# Substitutions in a nanobody directed at a DUF4365 protein

A tyrosine ends the chain of the target, a DUF4365 domain-containing protein from Bacillales. It sits in a site of strands, loops and short helical stretches, where aromatic and aliphatic side chains mix with acidic ones.

Target sequence: MQFVTTPGVERLGSRDWNLIITIVTRLYQDNEYFLSFEAKTGNTVVTDGNENHLCTIDKLIFPPYVKVWAIYGDDGNSKYYTFLLPEEY

Starting nanobody: QVQLVESGGGLVQAGGSLRLSCAASGFTYGVWRMEWYRQAPGKEREGGAVASSSGHGTRYADSVKGRFTISRDNAKNTVYLQMNSLKPEDTAVYYCNVRTPAGGGGFEDYWGQGTQVTVSA

Here is the predicted structure of the unmutated complex.
């Protein structure tokens, strides 16, 4: 599994990628292929593509002014999640 | 092989309704952004989607808000555009678009061949 960032996500600066990869890998095992990360009251709420709650993390993973998506892809050679800003999509 | 197949276009009187469908096939994973665009006769395709369904939910151009509704059936990889209270100004070829992340941080766009909608006065 590869983890890929867009320029918009790279511009957010340093992130706790070990924690993020752990969360995404766990949700991949539950067949969650679209993930939305959004700050809520000092926490990070993760939802799927239909706004169903998946989990809540007791810290800010990304800045509170941004929503970040992680979208699964498979090009036949590699499996990956792309981290992107919604406006980049 | 990726394919987008639009259907449901036709001729309708002003005030009438039509339902467009776009069936997506050949994707190895879920399709998360599906949009409808339109191109009026003798004009360029409008620069923004008339209706969009994505992880942002649904969005509509101001000219169609309250009249058009986008919905999707994920089991069939199909998106629908319910068009109500149609006006002659809605006459166009309607195109389905899918955008997917490509590896390496880029994106790919796929387009259908379009379906004609004609609204008579």
């Amino acid at each position: 599994m590869q983890f890929v960032t867009t320029p918009g996500v790279e511009r957010l600066g340093s992130r706790d990628w070990n924690l993020i990869i752990t969360i995404v890998t766990r949700l991949y095992q539950d067949n969650e292929y679209f993930l939305s990360f959004e700050a809520k009251t000092g926490n990070t709420v993760v939802t799927d593509g239909n706004e169903n709650h998946l989990c809540t993390i007791d810290k800010l993973i990304f800045p509170p002014y941004v929503k970040v998506w992680a979208i699964y892809g498979d090009d036949g050679n590699s499996k990956y999640y792309t981290f992107l800003l919604p406006e980049e999509y | 092989q990726v394919q987008l197949v639009e259907s449901g276009g036709g001729l309708v009187q002003a005030g009438g309704s039509l339902r467009l469908s776009c069936a997506a096939s050949g994707f190895t994973y879920g399709v998360w952004r599906m949009e409808w665009y339109r191109q009026a006769p003798g004009k360029e395709r409008e620069g923004g989607a008339v209706a969009s369904s994505s992880g942002h939910g649904t969005r509509y151009a101001d000219s169609v808000k309250g009249r058009f509704t986008i919905s999707r059936d994920n089991a069939k990889n199909t998106v629908y555009l319910q068009m109500n209270s149609l006006k002659p100004e809605d006459t166009a070829v309607y195109y389905c678009n899918v955008r997917t992340p490509a590896g390496g941080g880029g994106f790919e766009d796929y387009w259908g061949q379009g379906t004609q909608v004609t609204v008579s006065a």

All structures and binding effects below, however plausible, were computed and not measured. Numbering is sequential along each chain and follows no antibody scheme. Each design was compared with its parent, the best design up to that point.

## 1. Threonine 100 to serine

With threonine 100 to serine in the binder's CDR3, predicted binding held steady. The substitution removed a methyl group and kept the hydroxyl. Neither version could be placed reliably on the target, and the starting nanobody remained the parent.

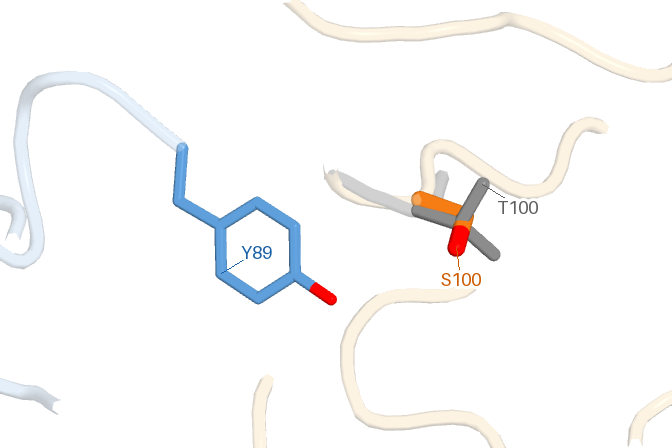
Threonine 100 to serine near target Tyr89, with the old side chain gray, the new one orange and target residues blue. Throughout, dashed lines are the polar contacts of just the one model drawn; the description keeps to bonds found in a majority of the models.

## 2. Tyrosine 29 to phenylalanine

The tyrosine 29 to phenylalanine design showed a loss in predicted affinity. This CDR1 ring gave up its hydroxyl, but with no dependable pose before or after, contacts could not explain the loss.

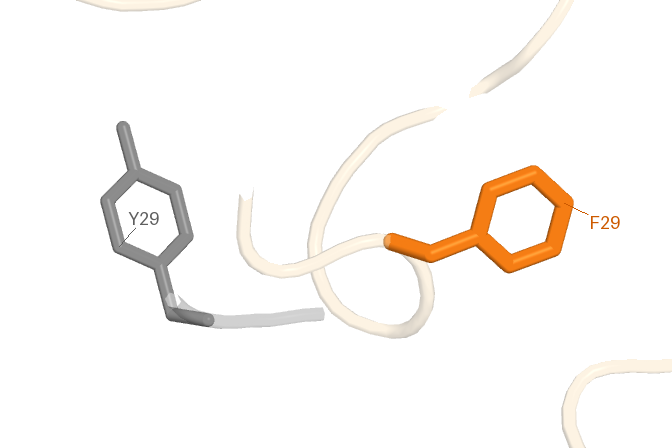
Tyrosine 29 to phenylalanine, with the old binder laid onto the new pose and no target residue close enough to draw.

## 3. Threonine 28 to arginine and glycine 103 to lysine

In modelled binding, threonine 28 to arginine with glycine 103 to lysine was an improvement over the parent. A defined pose emerged, with Arg28 of CDR1 resting against target Asp74 and Gly76. In CDR3, Lys103 formed a salt bridge with target Asp75, hydrogen-bonded to Ser78 and lay along Ser78 and Tyr80.

Positive charge plausibly suited this acidic loop, although neither substitution was tested alone. Both were carried forward.

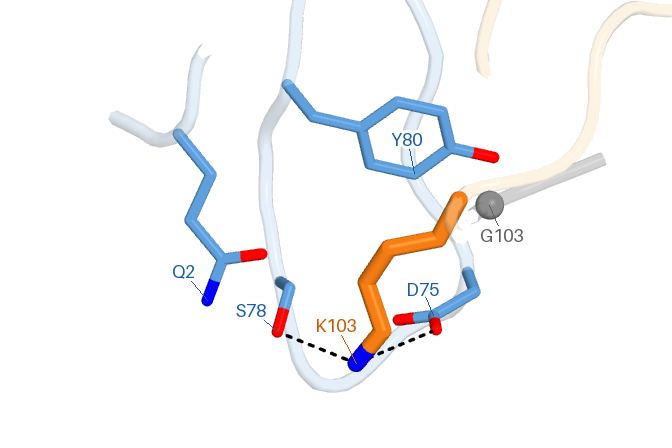
Glycine 103 to lysine, with target Gln2, Asp75, Ser78 and Tyr80.

## 4. Alanine 102 to valine and phenylalanine 107 to asparagine

With alanine 102 to valine and phenylalanine 107 to asparagine, predicted binding weakened sharply. In the parent's CDR3, Ala102 grazed target Tyr80 and Thr82, while Phe107 packed against target Leu84, Glu88 and Tyr89. The new design had no reliable pose, which could reflect the added branching, the lost ring or both.

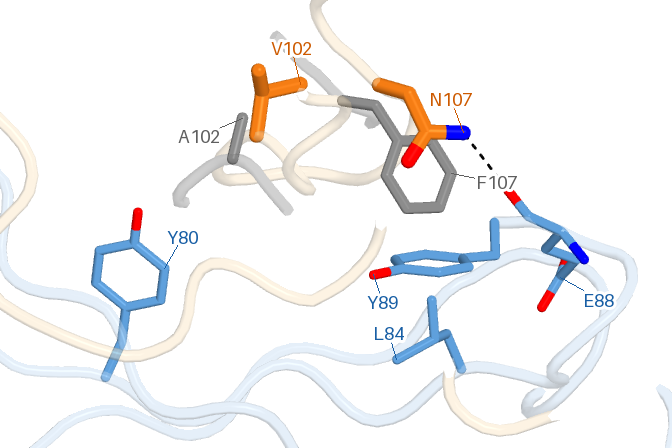
Alanine 102 to valine and phenylalanine 107 to asparagine, with target Tyr80, Leu84, Glu88 and Tyr89.

## 5. Threonine 100 to tyrosine

The threonine 100 to tyrosine design showed essentially no change in predicted affinity. Like threonine, the larger ring only brushed target Tyr89. Binder Pro101 gained a backbone hydrogen bond to target Tyr80 without evident benefit, and the parent was retained.

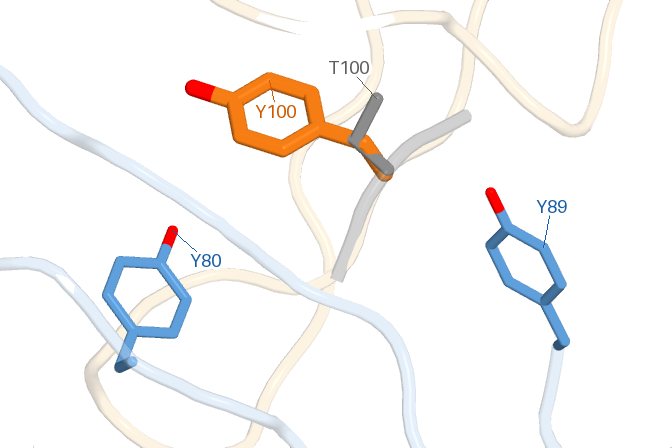
Threonine 100 to tyrosine, with target Tyr80 and Tyr89.

## 6. Glycine 55 to tryptophan

In modelled binding, glycine 55 to tryptophan was a step backward from the parent. This CDR2 glycine had scarcely reached target Trp69, whereas the indole lay against Phe34 and Trp69. Binder Pro101 also gained a backbone hydrogen bond to target Tyr80.

However, binder Arg28 lost contact with target Gly76, binder Trp32 left target Tyr33, and binder His56 lost its hydrogen bond to the target's Pro86 backbone. Fitting the rigid ring may have cost more elsewhere than it returned locally.

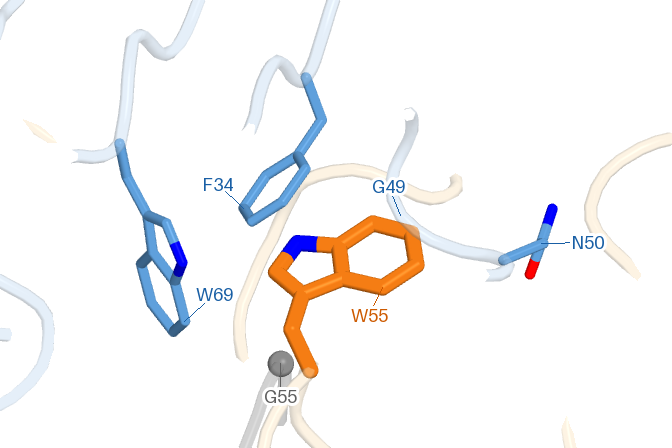
Glycine 55 to tryptophan, with target Phe34, Gly49, Asn50 and Trp69.

## 7. Phenylalanine 107 to glycine

With phenylalanine 107 to glycine, predicted binding fell steeply. Deleting the side chain that covered target Leu84, Glu88 and Tyr89 was enough to leave the pose uncertain, suggesting that the ring served as an anchor.

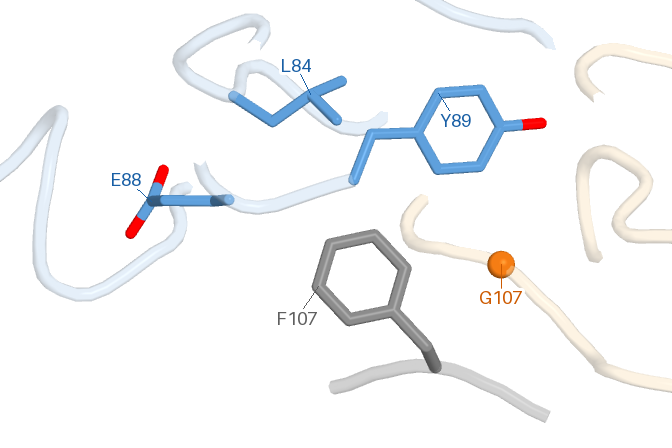
Phenylalanine 107 to glycine, laid onto the parent's pose, with target Leu84, Glu88 and Tyr89.

## 8. Phenylalanine 107 to aspartate

The phenylalanine 107 to aspartate design showed a large loss in computed affinity, and no dependable pose remained. A short carboxylate probably could not replace the ring's nonpolar contact with target Leu84 and Tyr89, and Glu88 may have repelled it.

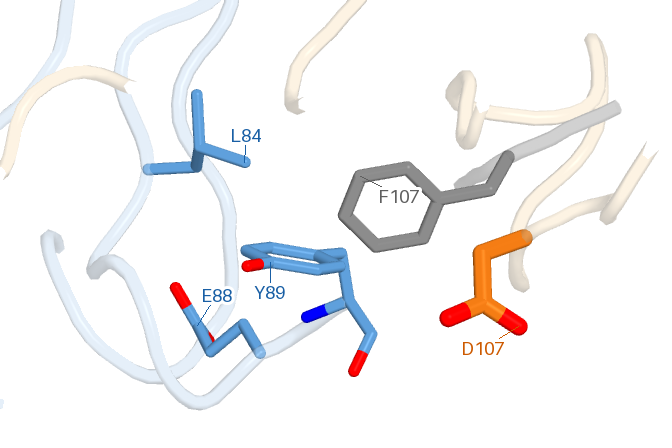
Phenylalanine 107 to aspartate, with target Leu84, Glu88 and Tyr89.

## 9. Tyrosine 29 to phenylalanine and phenylalanine 107 to lysine

In modelled binding, tyrosine 29 to phenylalanine with phenylalanine 107 to lysine was a long step backward. The parent's Tyr29 had lain against target Tyr72, Gly73 and Asp74, but the new design could not be placed with confidence. Any attraction between lysine and target Glu88 was apparently insufficient, though the two substitutions' effects could not be separated.

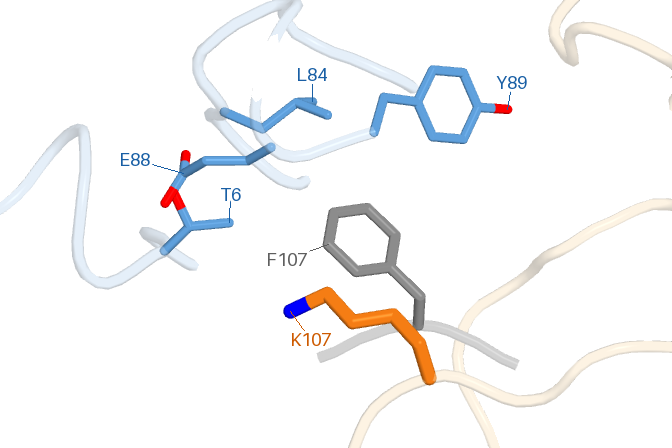
Phenylalanine 107 to lysine, laid onto the parent's pose, with target Thr6, Leu84, Glu88 and Tyr89.

## 10. Phenylalanine 107 to leucine

With phenylalanine 107 to leucine, predicted binding weakened, and the pose again became uncertain. The loss was smaller than with glycine or aspartate. Hydrophobic bulk therefore seemed to supply part of what the flat ring offered target Leu84, Glu88 and Tyr89.

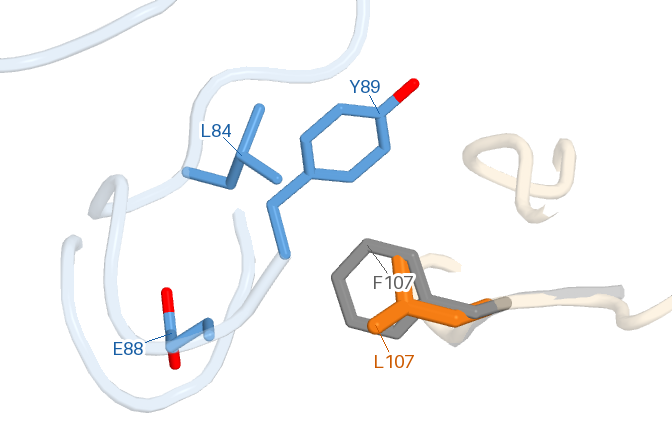
Phenylalanine 107 to leucine, with target Leu84, Glu88 and Tyr89.

## 11. Tyrosine 29 to histidine

The tyrosine 29 to histidine design showed a large gain in predicted affinity and became the parent. His29 met the same target residues as tyrosine had: Tyr72, Gly73 and Asp74. Elsewhere, binder Trp32 gained contact with target Tyr89, and binder His56 moved its packing and hydrogen bond from target Pro86 to Gly49.

A smaller polar ring may have fitted better beside the acidic loop, but the contacts did not explain the size of the gain.

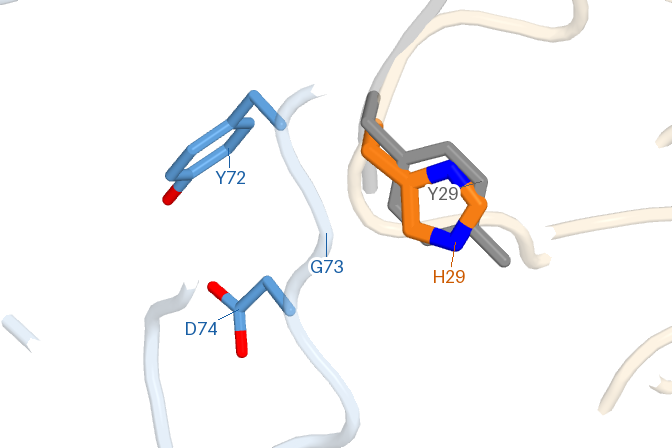
Tyrosine 29 to histidine, with target Tyr72, Gly73 and Asp74.

## 12. Proline 101 to serine

In modelled binding, proline 101 to serine fell far behind the parent. This CDR3 proline had nestled against target Ile71, Thr82 and Tyr89, with a backbone hydrogen bond to Tyr80. Serine left no reliable pose, perhaps because it offered neither proline's nonpolar surface nor its restraint on the loop.

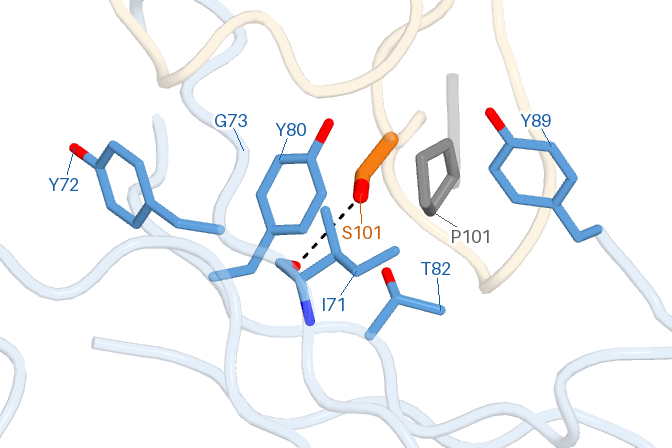
Proline 101 to serine, with target residues including Ile71, Tyr80, Thr82 and Tyr89.

## 13. Threonine 100 to tyrosine in the His29 parent

With threonine 100 to tyrosine, predicted binding this time weakened greatly. Where threonine had grazed target Tyr89, tyrosine hydrogen-bonded to the target's Tyr72 backbone and contacted Gly73. Binder Lys103 gained a backbone hydrogen bond to target Tyr80, but binder Trp32 and His56 lost their respective contacts with target Tyr89 and Gly49.

Tyr100 may have competed with binder His29 for the same stretch of target, which would explain why a previously neutral substitution became costly.

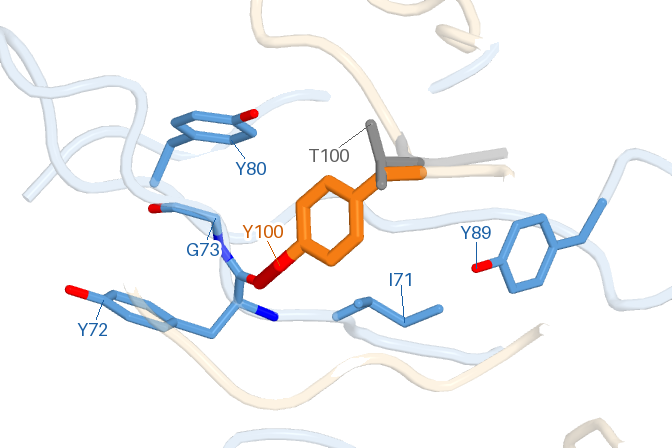
Threonine 100 to tyrosine, with target Ile71, Tyr72, Gly73, Tyr80 and Tyr89.

## 14. Glycine 55 to arginine

The glycine 55 to arginine design showed a gain in computed affinity and was carried forward. Glycine had only skimmed target Phe34, Gly49 and Trp69. Arginine packed against these and Asn50, and hydrogen-bonded to the target's Asp48 backbone. Binder His56 returned from target Gly49 to Pro86, and binder Trp32 left target Tyr89.

Unlike tryptophan, arginine combines a flexible stem with a strongly polar tip, which probably suited aromatic residues bordered by a polar loop.

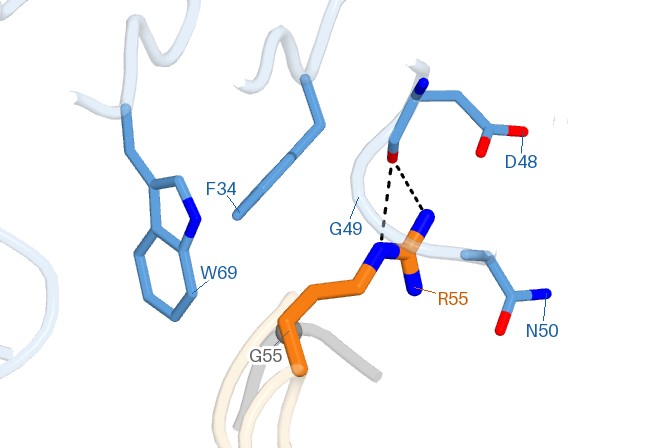
Glycine 55 to arginine, with target Phe34, Asp48, Gly49, Asn50 and Trp69.

## 15. Phenylalanine 107 to tyrosine

In modelled binding, phenylalanine 107 to tyrosine was a major step backward. One added hydroxyl left the pose unresolved. The surface formed by target Leu84, Glu88 and Tyr89 may have lacked room or a partner for that group.

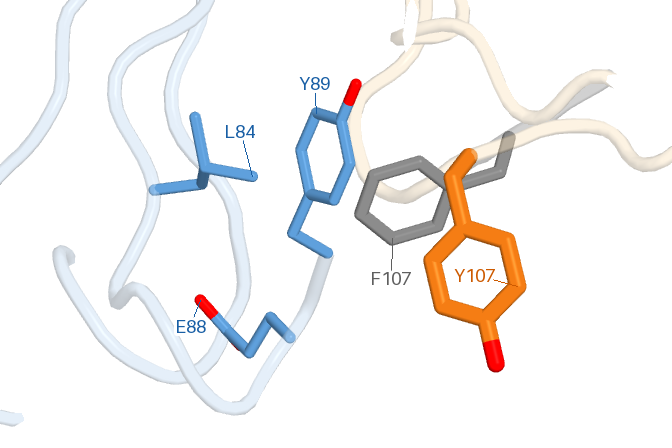
Phenylalanine 107 to tyrosine, with target Leu84, Glu88 and Tyr89.

## 16. Proline 101 to aspartate

With proline 101 to aspartate, predicted binding dropped sharply. Aspartate made no lasting contact where proline had met target Ile71, Thr82 and Tyr89, and the pose shifted. Binder Arg28 left target Asp74 and Gly76, binder His29 exchanged target Tyr72 for Asp75, and binder Trp32 reached target Leu84 and Glu88. As with serine, a more flexible polar residue seemed unable to hold CDR3 in place.

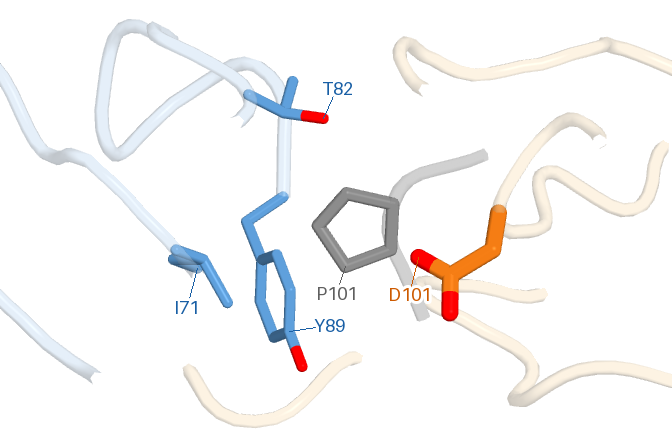
Proline 101 to aspartate, with target Ile71, Thr82 and Tyr89.

## 17. Arginine 55 to tyrosine

The arginine 55 to tyrosine design showed a large loss in predicted affinity. Tyrosine still covered target Phe34, Gly49 and Trp69, but lost Asn50 and the hydrogen bond to the Asp48 backbone. Together with the tryptophan result, this suggested that arginine's value lay in its charge or polar reach, beyond simple bulk.

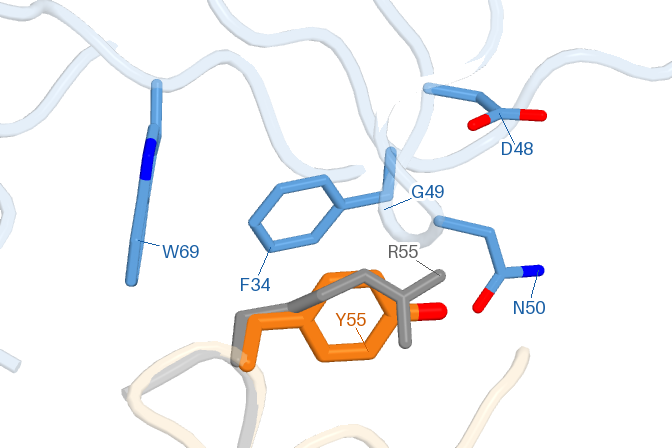
Arginine 55 to tyrosine, with target Phe34, Asp48, Gly49, Asn50 and Trp69.

## 18. Lysine 103 to isoleucine and phenylalanine 107 to tyrosine

In modelled binding, lysine 103 to isoleucine with phenylalanine 107 to tyrosine fell far below the parent. Lys103 had hydrogen-bonded to target Ser78 and lain against Ser78 and Tyr80. In a shifted pose, isoleucine met target Asp75 instead, while Tyr107 kept target Glu88 but traded Leu84 and Tyr89 for Thr6 and Pro7.

Binder Trp32 and Arg33 gained contacts near the target's C-terminus, but binder Arg28 left the acidic loop. Tyr107 alone had already been very costly, so isoleucine's share was unclear.

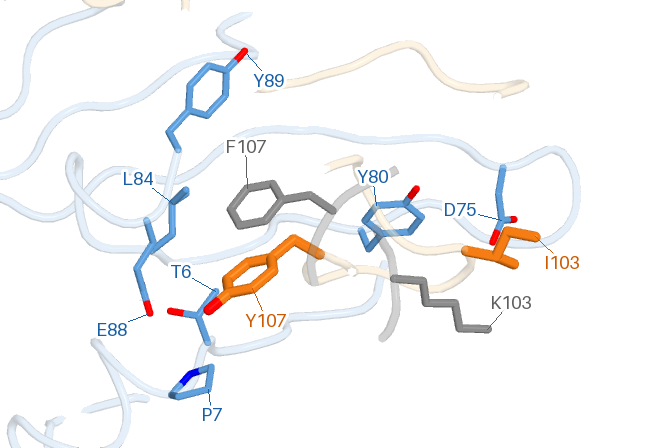
Lysine 103 to isoleucine and phenylalanine 107 to tyrosine, with target Thr6, Pro7, Asp75, Tyr80, Leu84, Glu88 and Tyr89.

## 19. Proline 101 to isoleucine and lysine 103 to arginine

With proline 101 to isoleucine and lysine 103 to arginine, predicted binding weakened severely. No reliable pose remained, although binder position 101 stayed nonpolar and 103 stayed positive. Loss of proline's shape would fit the earlier results, but an effect of arginine could not be excluded.

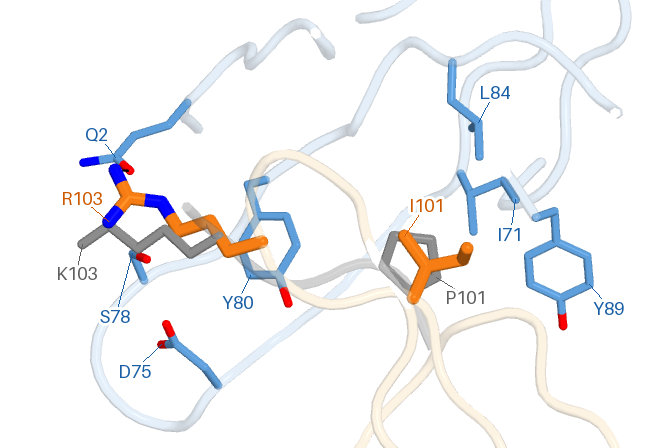
Proline 101 to isoleucine and lysine 103 to arginine, with target residues including Ile71, Asp75, Ser78, Tyr80 and Tyr89.

## What the target wants from a binder

Design 14 was the best overall, with a confidently modelled interface and far better predicted binding than the start. It carried threonine 28 to arginine, tyrosine 29 to histidine, glycine 55 to arginine and glycine 103 to lysine.

Final nanobody: QVQLVESGGGLVQAGGSLRLSCAASGFRHGVWRMEWYRQAPGKEREGGAVASSSRHGTRYADSVKGRFTISRDNAKNTVYLQMNSLKPEDTAVYYCNVRTPAKGGGFEDYWGQGTQVTVSA

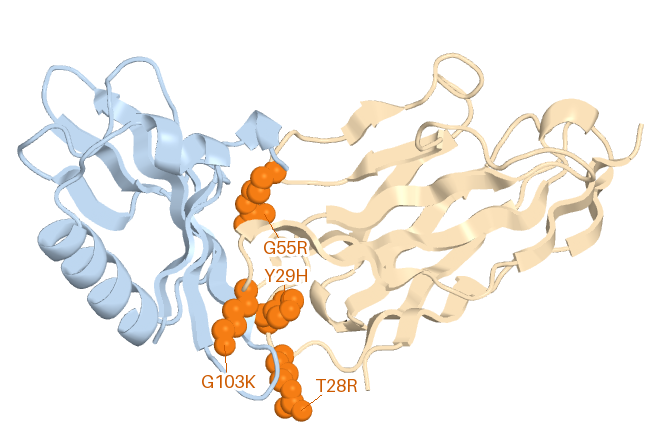
The final complex, with the target pale blue, the binder pale orange and side chains that differ from the start as orange spheres.

Around the target's acidic loop, the predictions favored the basic binder pair Arg28 and Lys103, although the lysine's early salt bridge did not persist. They also favored the compact, polar His29 against target Tyr72 to Asp74. At binder position 55, they preferred a long, flexible hydrogen-bond donor reaching from target Phe34 and Trp69 to the Asp48 backbone, with binder His56 engaging Trp69 and Pro86 alongside it.

The target's terminal Tyr89 was contacted by binder Arg33, Arg99, Pro101 and Phe107. Here the predictions favored keeping the rigid proline and the unmodified phenyl ring, since every design that replaced either fared worse. They also argued against tryptophan or tyrosine at binder position 55, and against tyrosine at 100 once His29 was present.